# Fitting a minibinder to a thioredoxin family protein

The binder covers a long loop and the helix that follows it on a thioredoxin family protein from Rhodocyclales. This surface mixes aliphatic and aromatic side chains with polar and charged ones. All structures here are computed, and every verdict on binding comes from a prediction about the interface rather than a measurement.

Target sequence: MALDASELSRAADLRAEAAAAARTGQPLIVIYSRDDCRFCQTIKREYLGPMAADTQRGKRLMIREIGQDRDTPLIDFQGQPTTHAAFATREKIKLVPVVAFYGPNGRKLAEPIVGTRLPDFYQSYLDDAIEQASRKLKQP

Starting binder: GLSPRDRRKLRALAAKGLMPSKVLREIEAGNMELLRRFLRDLKAAPPESFKGYDENAPSKEAVRDTVEEIVEALAAQ

Modelled complex:
């Protein structure tokens, strides 16, 4: 079986996923998306998918997708069952895409990247937020 | 070059994630063409490019106006 590098794992257990990412010094990166969002598909295909498949750091970045309008089961940061849509509502996600950067217990590690921003600079926004999030994980 | 006040304005944008820190560092190192490209993209971007940002964040237009004033000040030197 060959995994399509453009396909991201769906978030299933945010508490466990954030803890696992933090043990390797990295944030849990979450994209909030919808299937009818063309820019969301571009971000997943051109940026996040390839980043998730990259093993240069010795371990893959922890990148997960939450479908803003999906009833996909999800365990939240407190270990409680919910759905993708219910969790996105609690996080006040009204438009997509949003790329968010979480630590253990749902600690917010960087400002989320909301919408398209300036598309010519999108990789720069991602790199900056990941670097900031990694630094914040190292701070008490 | 950038005045101390204008440097502080750009650093404030970067602190809020409105300008990437790498872009800021290149501009502070003298890449004024990158600053002008950033402004060009701000002018061309639709308002929804920053839509959904928290209500206390500056609007895309406010960011554009801030950067435009800085570019105009540099051009007047």
């Amino acid at each position: 079986m060959a995994l399509d590098a453009s396909e991201l794992s769906r978030a299933a257990d945010l508490r466990a996923e954030a803890a696992a990412a933090a043990r390797t010094g990295q944030p849990l990166i979450v994209i909030y998306s919808r299937d009818d969002c063309r820019f969301c598909q571009t971000i997943k295909r051109e940026y996040l998918g390839p980043m998730a498949a990259d093993t240069q750091r010795g371990k893959r970045l922890m990148i997960r997708e939450i479908g803003q309008d999906r009833d996909t089961p999800l365990i939240d940061f407190q270990g409680q069952p919910t759905t993708h849509a219910a969790f996105a509502t609690r996080e006040k996600i009204k438009l997509v895409p949003v790329v968010a950067f979480y630590g253990p217990n749902g600690r917010k590690l960087a400002e989320p990247i909301v919408g398209t921003r300036l598309p010519d600079f999108y990789q720069s926004y991602l790199d900056d937020a990941i670097e900031q999030a990694s630094r914040k994980l190292k701070q008490p | 070059g950038l005045s101390p006040r204008d440097r502080r304005k750009l650093r404030a944008l970067a602190a809020k994630g409105l300008m990437p820190s790498k872009v800021l560092r290149e501009i502070e190192a003298g890449n004024m063409e990158l600053l002008r490209r950033f402004l060009r993209d701000l002018k061309a971007a639709p308002p929804e490019s920053f839509k959904g940002y928290d209500e206390n964040a500056p609007s895309k237009e406010a960011v554009r106006d801030t950067v435009e004033e800085i570019v105009e000040a540099l051009a007047a030197q």

The binder has 77 residues, so any higher number belongs to the target. Initially, binder Val23, Leu34, Phe38, Asp41 and Leu42 gather around target Leu118 and Phe121. Binder Leu18, Pro20 and Ser21 meet the target helix, while the binder loop carrying Ser49 and Phe50 lies against target Arg117.

Each mutant is made from the incumbent, the best design so far, and compared with it. Swaps carry forward only when the mutant becomes the incumbent.

## 1. Ala45→Asn and Lys51→Tyr

In the binder loop, Ala45 grazes target Leu118 and Lys51 rests on target Leu95. What happens when both change?

The pair is predicted to be damaging. The mutant cannot be placed reliably on the target, so contacts offer no explanation and neither swap can be singled out.

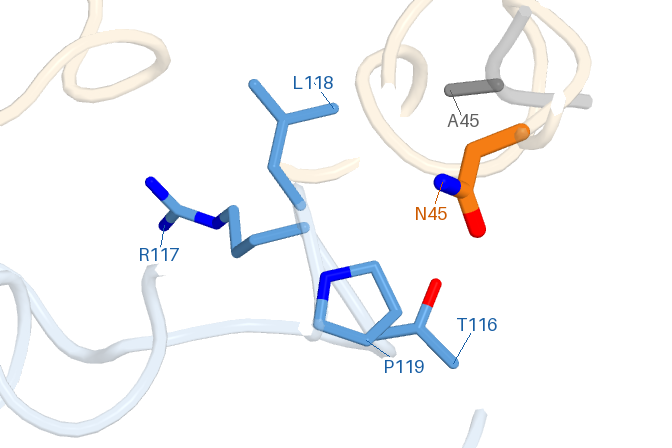
Ala45→Asn near target Thr116, Arg117, Leu118 and Pro119, with the old side chain gray, the new one orange and target residues blue. Throughout, dashed lines are the polar contacts of just the one model drawn; the text goes by what most predictions agree on, which may be fewer bonds.

## 2. Lys51→Arg

How does arginine fare in place of the binder loop lysine that lies against target Leu95?

This swap is predicted to be advantageous, and the mutant becomes the incumbent. Arg51 keeps the positive charge and the contact with Leu95. Its longer, flat-ended side chain may cover the leucine better, though it finds no new partner.

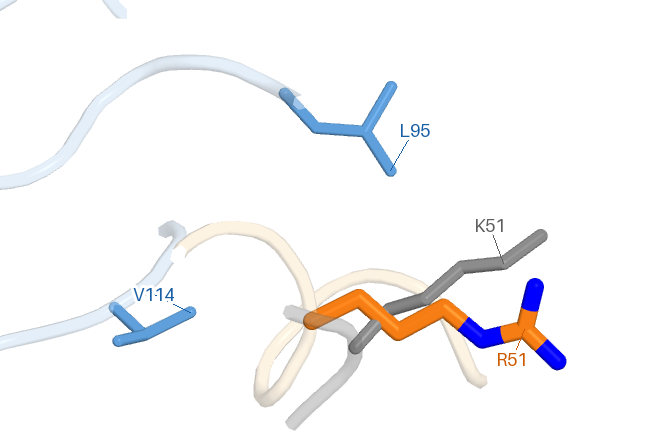
Lys51→Arg beside target Leu95 and Val114.

## 3. Lys16→Tyr and Glu48→Asp

Lys16, in the binder's first helix, skims target Glu111, and binder loop residue Glu48 skims target Phe39 and Gly115. Do such light contacts matter?

Together the swaps are predicted to be damaging. Neither new residue holds a lasting contact, and packing is lost between binder Ser49 and target Arg117, and between binder Tyr53 and target Ile93. Either swap might unsettle the loop.

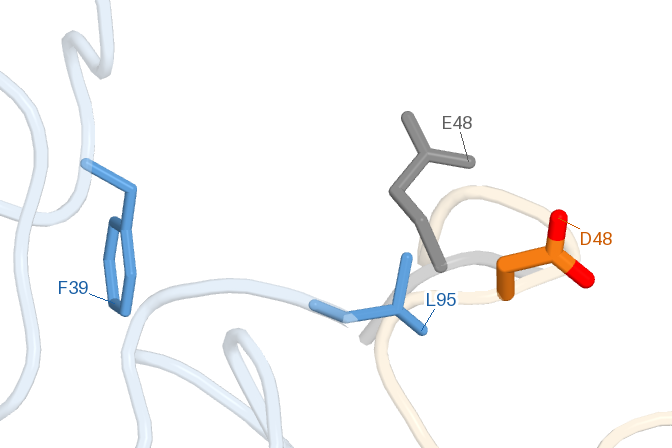
Glu48→Asp with target Phe39 and Leu95.

## 4. Met19→Ser

Met19, in the loop before the binder's second helix, only brushes target Tyr125. What does a small polar residue do here?

Serine is predicted to be severely damaging, and no dependable pose emerges. Methionine's faint contact does not explain this; perhaps it supports the binder's own fold.

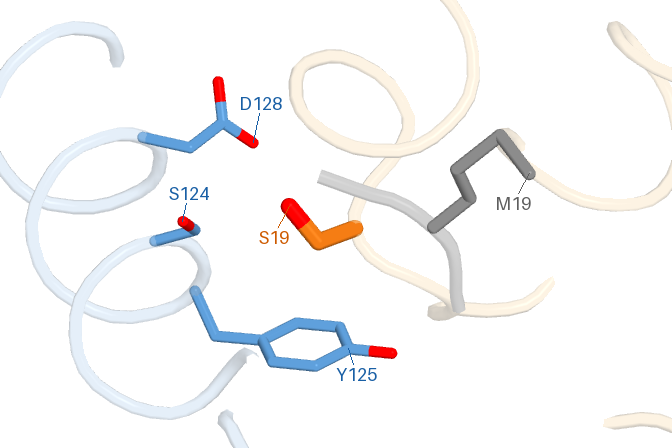
Met19→Ser, with the mutant laid onto the earlier pose, near target Ser124, Tyr125 and Asp128.

## 5. Leu42→Val

Leu42, in the binder's third helix, sits against target Leu118. How does a shorter hydrophobic residue compare?

The swap is predicted to be damaging. Val42 still reaches Leu118, but may fit it less snugly, and valine's branching near the backbone generally suits helices less well.

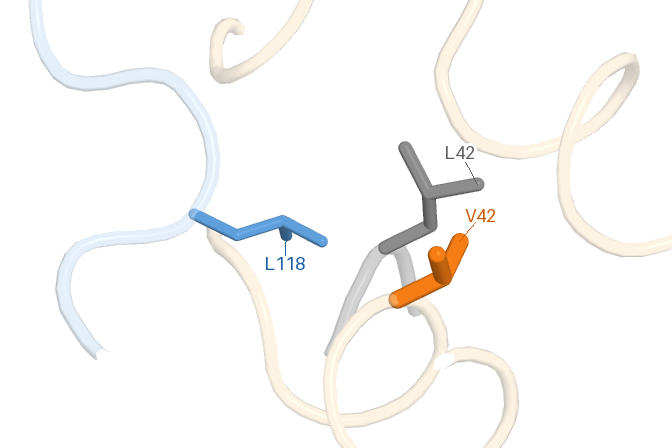
Leu42→Val beside target Leu118.

## 6. Phe38→Leu and Asp41→His

Phe38 and Asp41, in the binder's third helix, both press on target Leu118 and Phe121, with Asp41 close to the similarly charged Asp120. What follows from replacing both?

The combination is predicted to be severely damaging, and the mutant has no trustworthy pose. Any relief of charge repulsion is apparently outweighed, but the two effects cannot be separated.

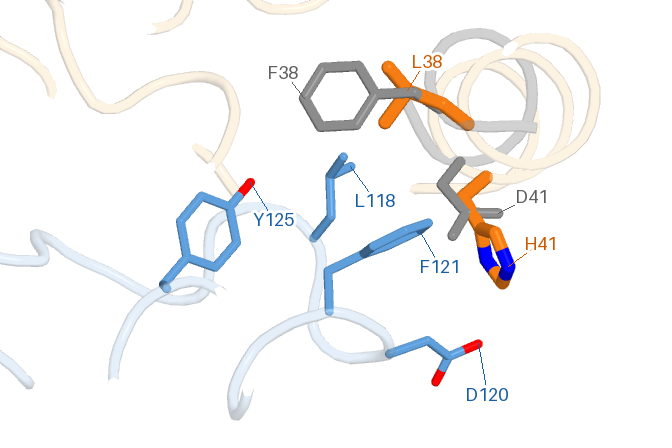
Phe38→Leu and Asp41→His with target Leu118, Asp120, Phe121 and Tyr125.

## 7. Lys22→Asn and Ala57→Tyr

Lys22, in the binder's second helix, forms a salt bridge with target Asp127, while binder loop residue Ala57 has no regular partner. How does this double mutant fare?

It is predicted to be advantageous, and both swaps enter the incumbent. Asn22 gives up the bridge and only grazes target Ser124, Asp127 and Asp128. Tyr57 lies against target Arg117 and hydrogen-bonds to it, a plausible source of the gain, although neither swap is tested alone.

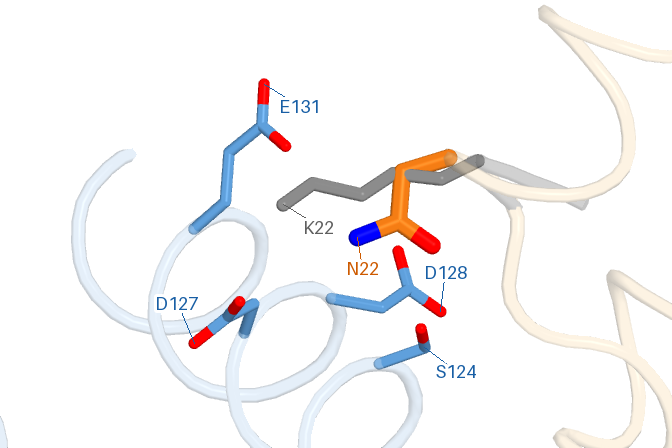
Lys22→Asn near target Ser124, Asp127, Asp128 and Glu131.

## 8. Leu18→Phe and Asn22→Asp

Binder loop residue Leu18 hydrogen-bonds through its backbone to target Tyr125, and binder Asn22 skims the target helix. What do a ring and an acid bring?

They are predicted to be severely damaging. The backbone bond survives and Asp22 bonds to target Ser124, but binder Arg25 loses its salt bridge to Glu131 and binder Tyr57 its packing on Arg117. Repulsion from target Asp127 and Asp128 may contribute, as may the ring's bulk.

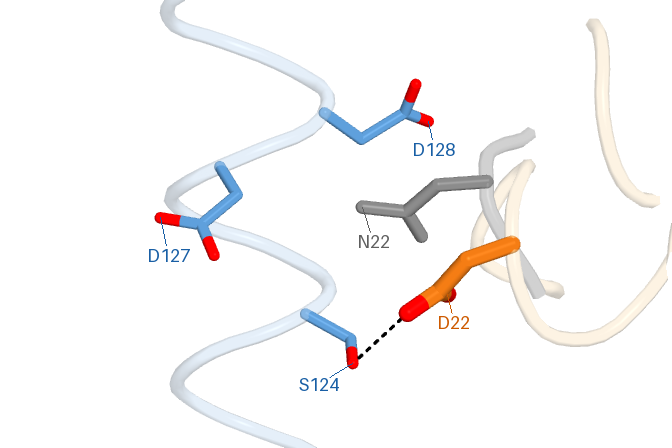
Asn22→Asp near target Ser124, Asp127 and Asp128.

## 9. Leu42→Phe

What if binder Leu42, against target Leu118, grows into an aromatic residue?

Phenylalanine is predicted to be damaging. It keeps that contact, while binder Asn22 gains a bond to the Ser124 backbone and binder Tyr57 reaches Val114. Since valine also loses ground, leucine's particular shape probably suits this spot.

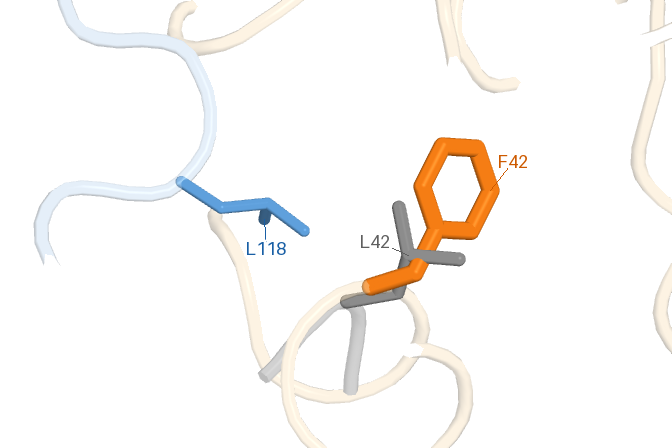
Leu42→Phe beside target Leu118.

## 10. Ala45→Leu

Binder Ala45 hardly reaches target Leu118. What comes of extending its side chain?

The extension is predicted to be severely damaging. Leu45 packs against target Leu118 and Pro119, and the backbone of binder Arg51 bonds to Arg117, but binder Asp41 leaves Phe121. The added bulk may disturb how the third helix sits.

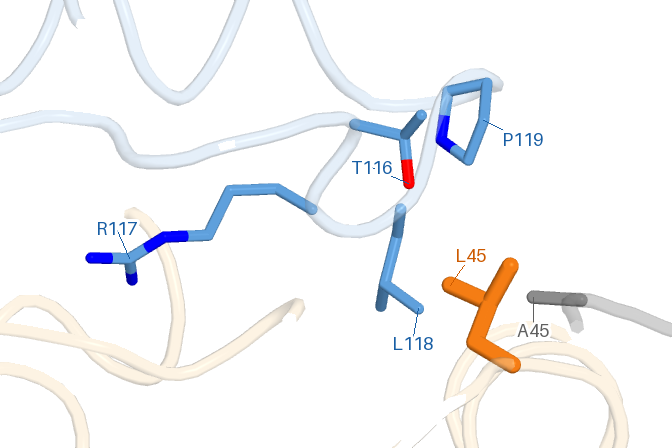
Ala45→Leu with target Thr116, Arg117, Leu118 and Pro119.

## 11. Ser49→His

Binder loop residue Ser49 hydrogen-bonds to target Thr116 and the Arg117 backbone, and also rests against Arg117. How does histidine compare?

It is predicted to be strongly advantageous and joins the incumbent. His49 spreads across target Leu95, Val114, Gly115 and Thr116, bonds to Thr116's side chain and backbone, and bonds through its own backbone to Arg117. The likely benefit is a ring that combines broad packing with polar contacts.

The surroundings rearrange too. Binder Gly17 and Asn22 gain hydrogen bonds to Arg117 and Ser124 respectively, and binder Glu48 replaces Arg51 on Leu95. Binder Tyr57 stops packing on Arg117, and binder Arg25 loses its bridge to Glu131.

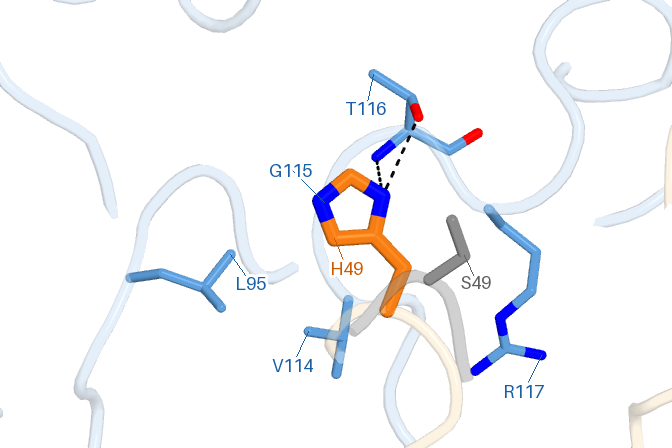
Ser49→His, with the earlier binder laid onto the mutant's pose, among target Leu95, Val114, Gly115, Thr116 and Arg117.

## 12. Gly52→Ala

Gly52, in the binder loop, lightly touches target Glu111 and Pro112. What difference does a methyl group make?

The addition is predicted to be severely damaging. Ala52 grazes target Leu95 and Val114, while binder His49 loses its packing on both, despite gaining a bond to the Arg117 backbone. Binder Asn22 also loses its Ser124 bond. Glycine may permit the loop shape that seats the histidine.

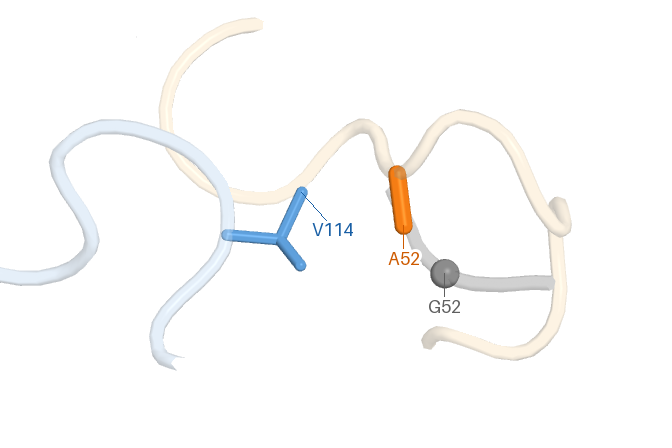
Gly52→Ala near target Val114, with the earlier binder laid onto the mutant's pose.

## 13. His49→Glu

Binder His49 covers target Leu95 and Val114 through Thr116, bonding to Thr116 and Arg117. What happens with glutamate there?

This mutant is predicted to be severely damaging. Glu49 remains well hydrogen-bonded and still meets Gly115 and Thr116, but no longer covers Leu95 or Val114, and binder Asn22 loses its Ser124 bond. Polar contacts apparently cannot replace the ring's packing, and the new charge may be costly to bury.

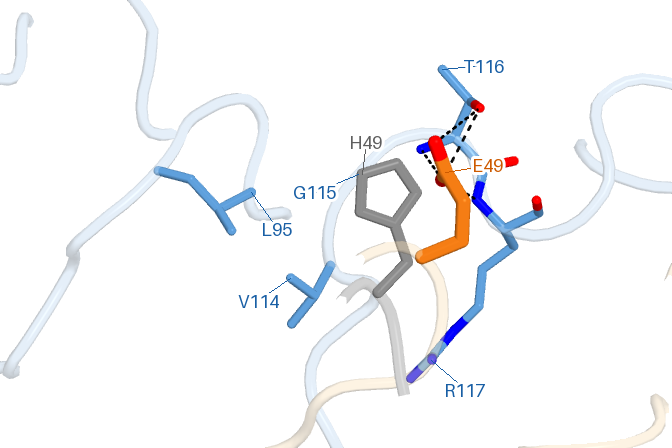
His49→Glu among target Leu95, Val114, Gly115, Thr116 and Arg117.

## 14. Lys16→Phe

Binder Lys16 makes only glancing contact with target Glu111. How does a hydrophobic ring fare in its place?

The ring is predicted to be severely damaging. Phe16 finds no stable partner and the binder shifts. Its Pro20 and Asn22 settle against Asp128, but its Ser21 loses the hydrogen bond to that residue and its Glu48 leaves Leu95. Lysine may help orient the binder indirectly, which would also fit the earlier tyrosine mutant.

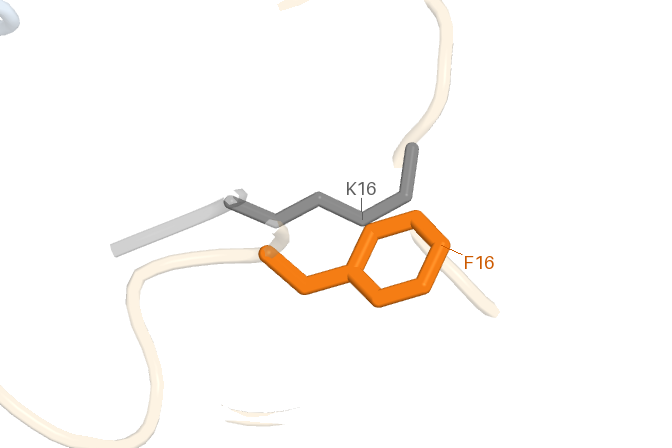
Lys16→Phe, with the earlier binder laid onto the mutant's pose and no target residue near enough to draw.

## 15. Asn22→Met and Phe38→Leu

Binder Asn22 hydrogen-bonds to target Ser124, and binder Phe38 lies against target Leu118 and Phe121. What do flexible hydrophobic replacements do?

The pair is predicted to be severely damaging. Met22 trades the bond for packing and Leu38 keeps the same partners, but binder Asp41 comes off Phe121 and binder Phe50 off Arg117. New contacts from binder Pro20 and Arg51 apparently do not compensate. Either swap could be responsible.

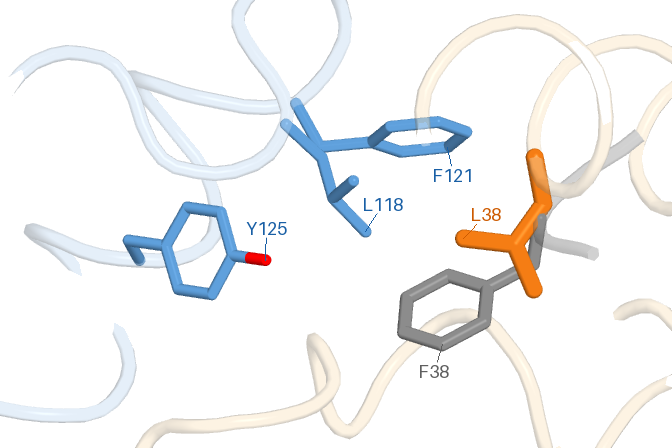
Phe38→Leu with target Leu118, Phe121 and Tyr125.

## 16. Asp41→Tyr

Binder Asp41 meets target Leu118 and Phe121 beside the negative Asp120. What does an uncharged aromatic residue change?

Tyrosine is predicted to be tolerated, with about the same result, so the incumbent stays. Tyr41 packs against Arg117 and Leu118, but binder Phe38 leaves Phe121 and binder His49 loses its bonds to Thr116. Binder Asp54 gains a backbone bond to Glu111 while approaching its like charge. Gains and losses probably cancel.

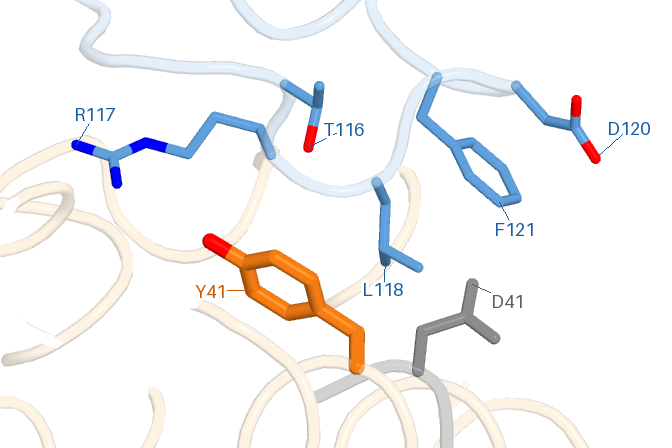
Asp41→Tyr with target Thr116, Arg117, Leu118, Asp120 and Phe121.

## 17. Ala45→Leu

With His49 in the binder, its Ala45 now brushes target Arg117 and Leu118. How does leucine fare in this setting?

Again it is predicted to be severely damaging. Leu45 packs against both, but binder Gly17 and Asn22 lose their hydrogen bonds to the target, and His49 leaves Val114. In both settings, added bulk seems to buy local contact at the expense of the wider fit.

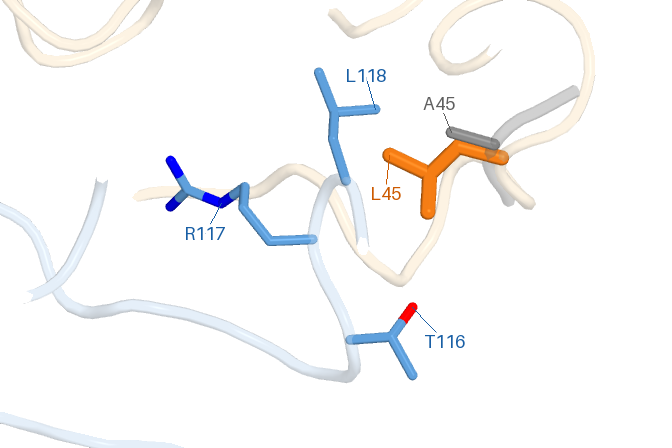
Ala45→Leu near target Thr116, Arg117 and Leu118.

## 18. Met19→Leu and Phe38→Tyr

Binder Met19 skims target Tyr125 and Asp128, while binder Phe38 presses on Leu118 and Phe121. What do close chemical relatives do here?

Together they are predicted to be severely damaging. Both keep their partners, and binder Phe50 loses its packing on Arg117, which hardly explains so large an effect. A buried hydroxyl or altered packing inside the binder could contribute.

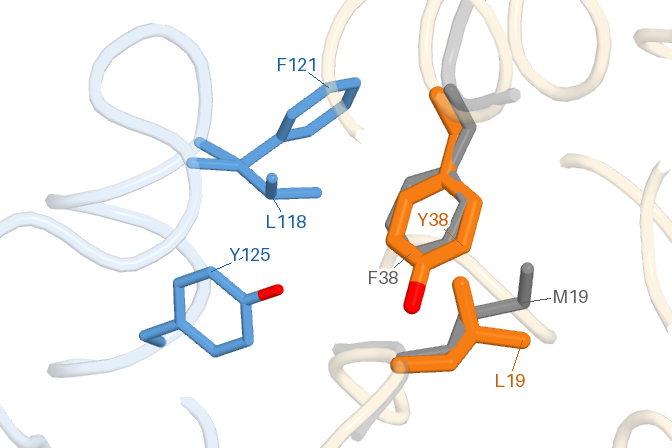
Met19→Leu and Phe38→Tyr with target Leu118, Phe121 and Tyr125.

## 19. Tyr53→His

Binder loop residue Tyr53 lies across target Lys108, Glu111 and Pro112, with its backbone bonded to Glu111. How does a smaller ring compare?

Histidine is predicted to be damaging. It keeps those contacts and adds a bond to the target's Ala110 backbone, while binder Arg37 gains a salt bridge to Asp120. The contacts do not account for the decline; tyrosine may simply cover the surface better.

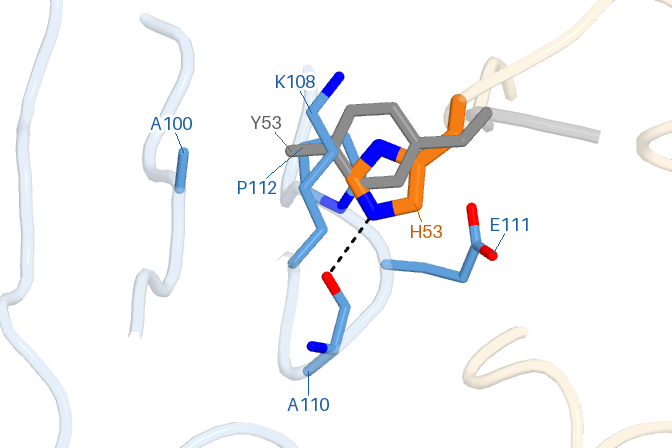
Tyr53→His with target Ala100, Lys108, Ala110, Glu111 and Pro112.

## The final design and what the target wants

The best design is mutant 11, which carries Lys22→Asn, Ser49→His, Lys51→Arg and Ala57→Tyr. Together these swaps are predicted to be strongly advantageous over the start, and the interface is modelled with confidence.

Final binder: GLSPRDRRKLRALAAKGLMPSNVLREIEAGNMELLRRFLRDLKAAPPEHFRGYDENYPSKEAVRDTVEEIVEALAAQ

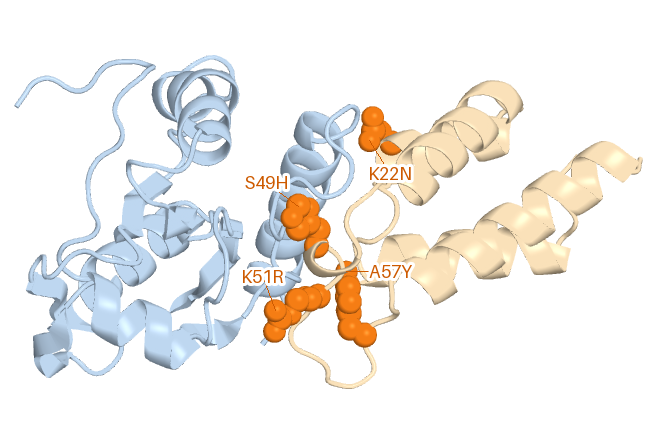
The final complex, with the target pale blue, the binder pale orange and side chains that differ from the start as orange spheres.

The predictions favor hydrophobic cover for target Leu118 and Phe121, supplied by binder Val23, Leu34, Phe38 and Leu42. Leucine is preferred to valine or phenylalanine at binder position 42, while position 41 accepts aspartate or tyrosine. Phe38 looks worth keeping, though it is never changed alone.

Along the target loop, the predictions favor histidine at binder position 49, apparently because it hydrogen-bonds while covering Leu95 and Val114. They also favor the binder's flexible Gly52 and broad Tyr53. Binder Arg51 helps when introduced, although its Leu95 contact later disappears. Binder Asn22 and Tyr57 are supported only as a pair, and end up on Ser124 and Glu111 respectively. On the target helix, binder Pro20 supplies packing, with hydrogen bonds from Ser21, Asn22 and the Leu18 backbone.

In the binder, the predictions argue against enlarging Ala45 or Gly52, putting glutamate at position 49, making Lys16 aromatic or shrinking Met19 to serine. Residues that scarcely meet the target can still matter greatly, and a new contact must be weighed against what it displaces elsewhere.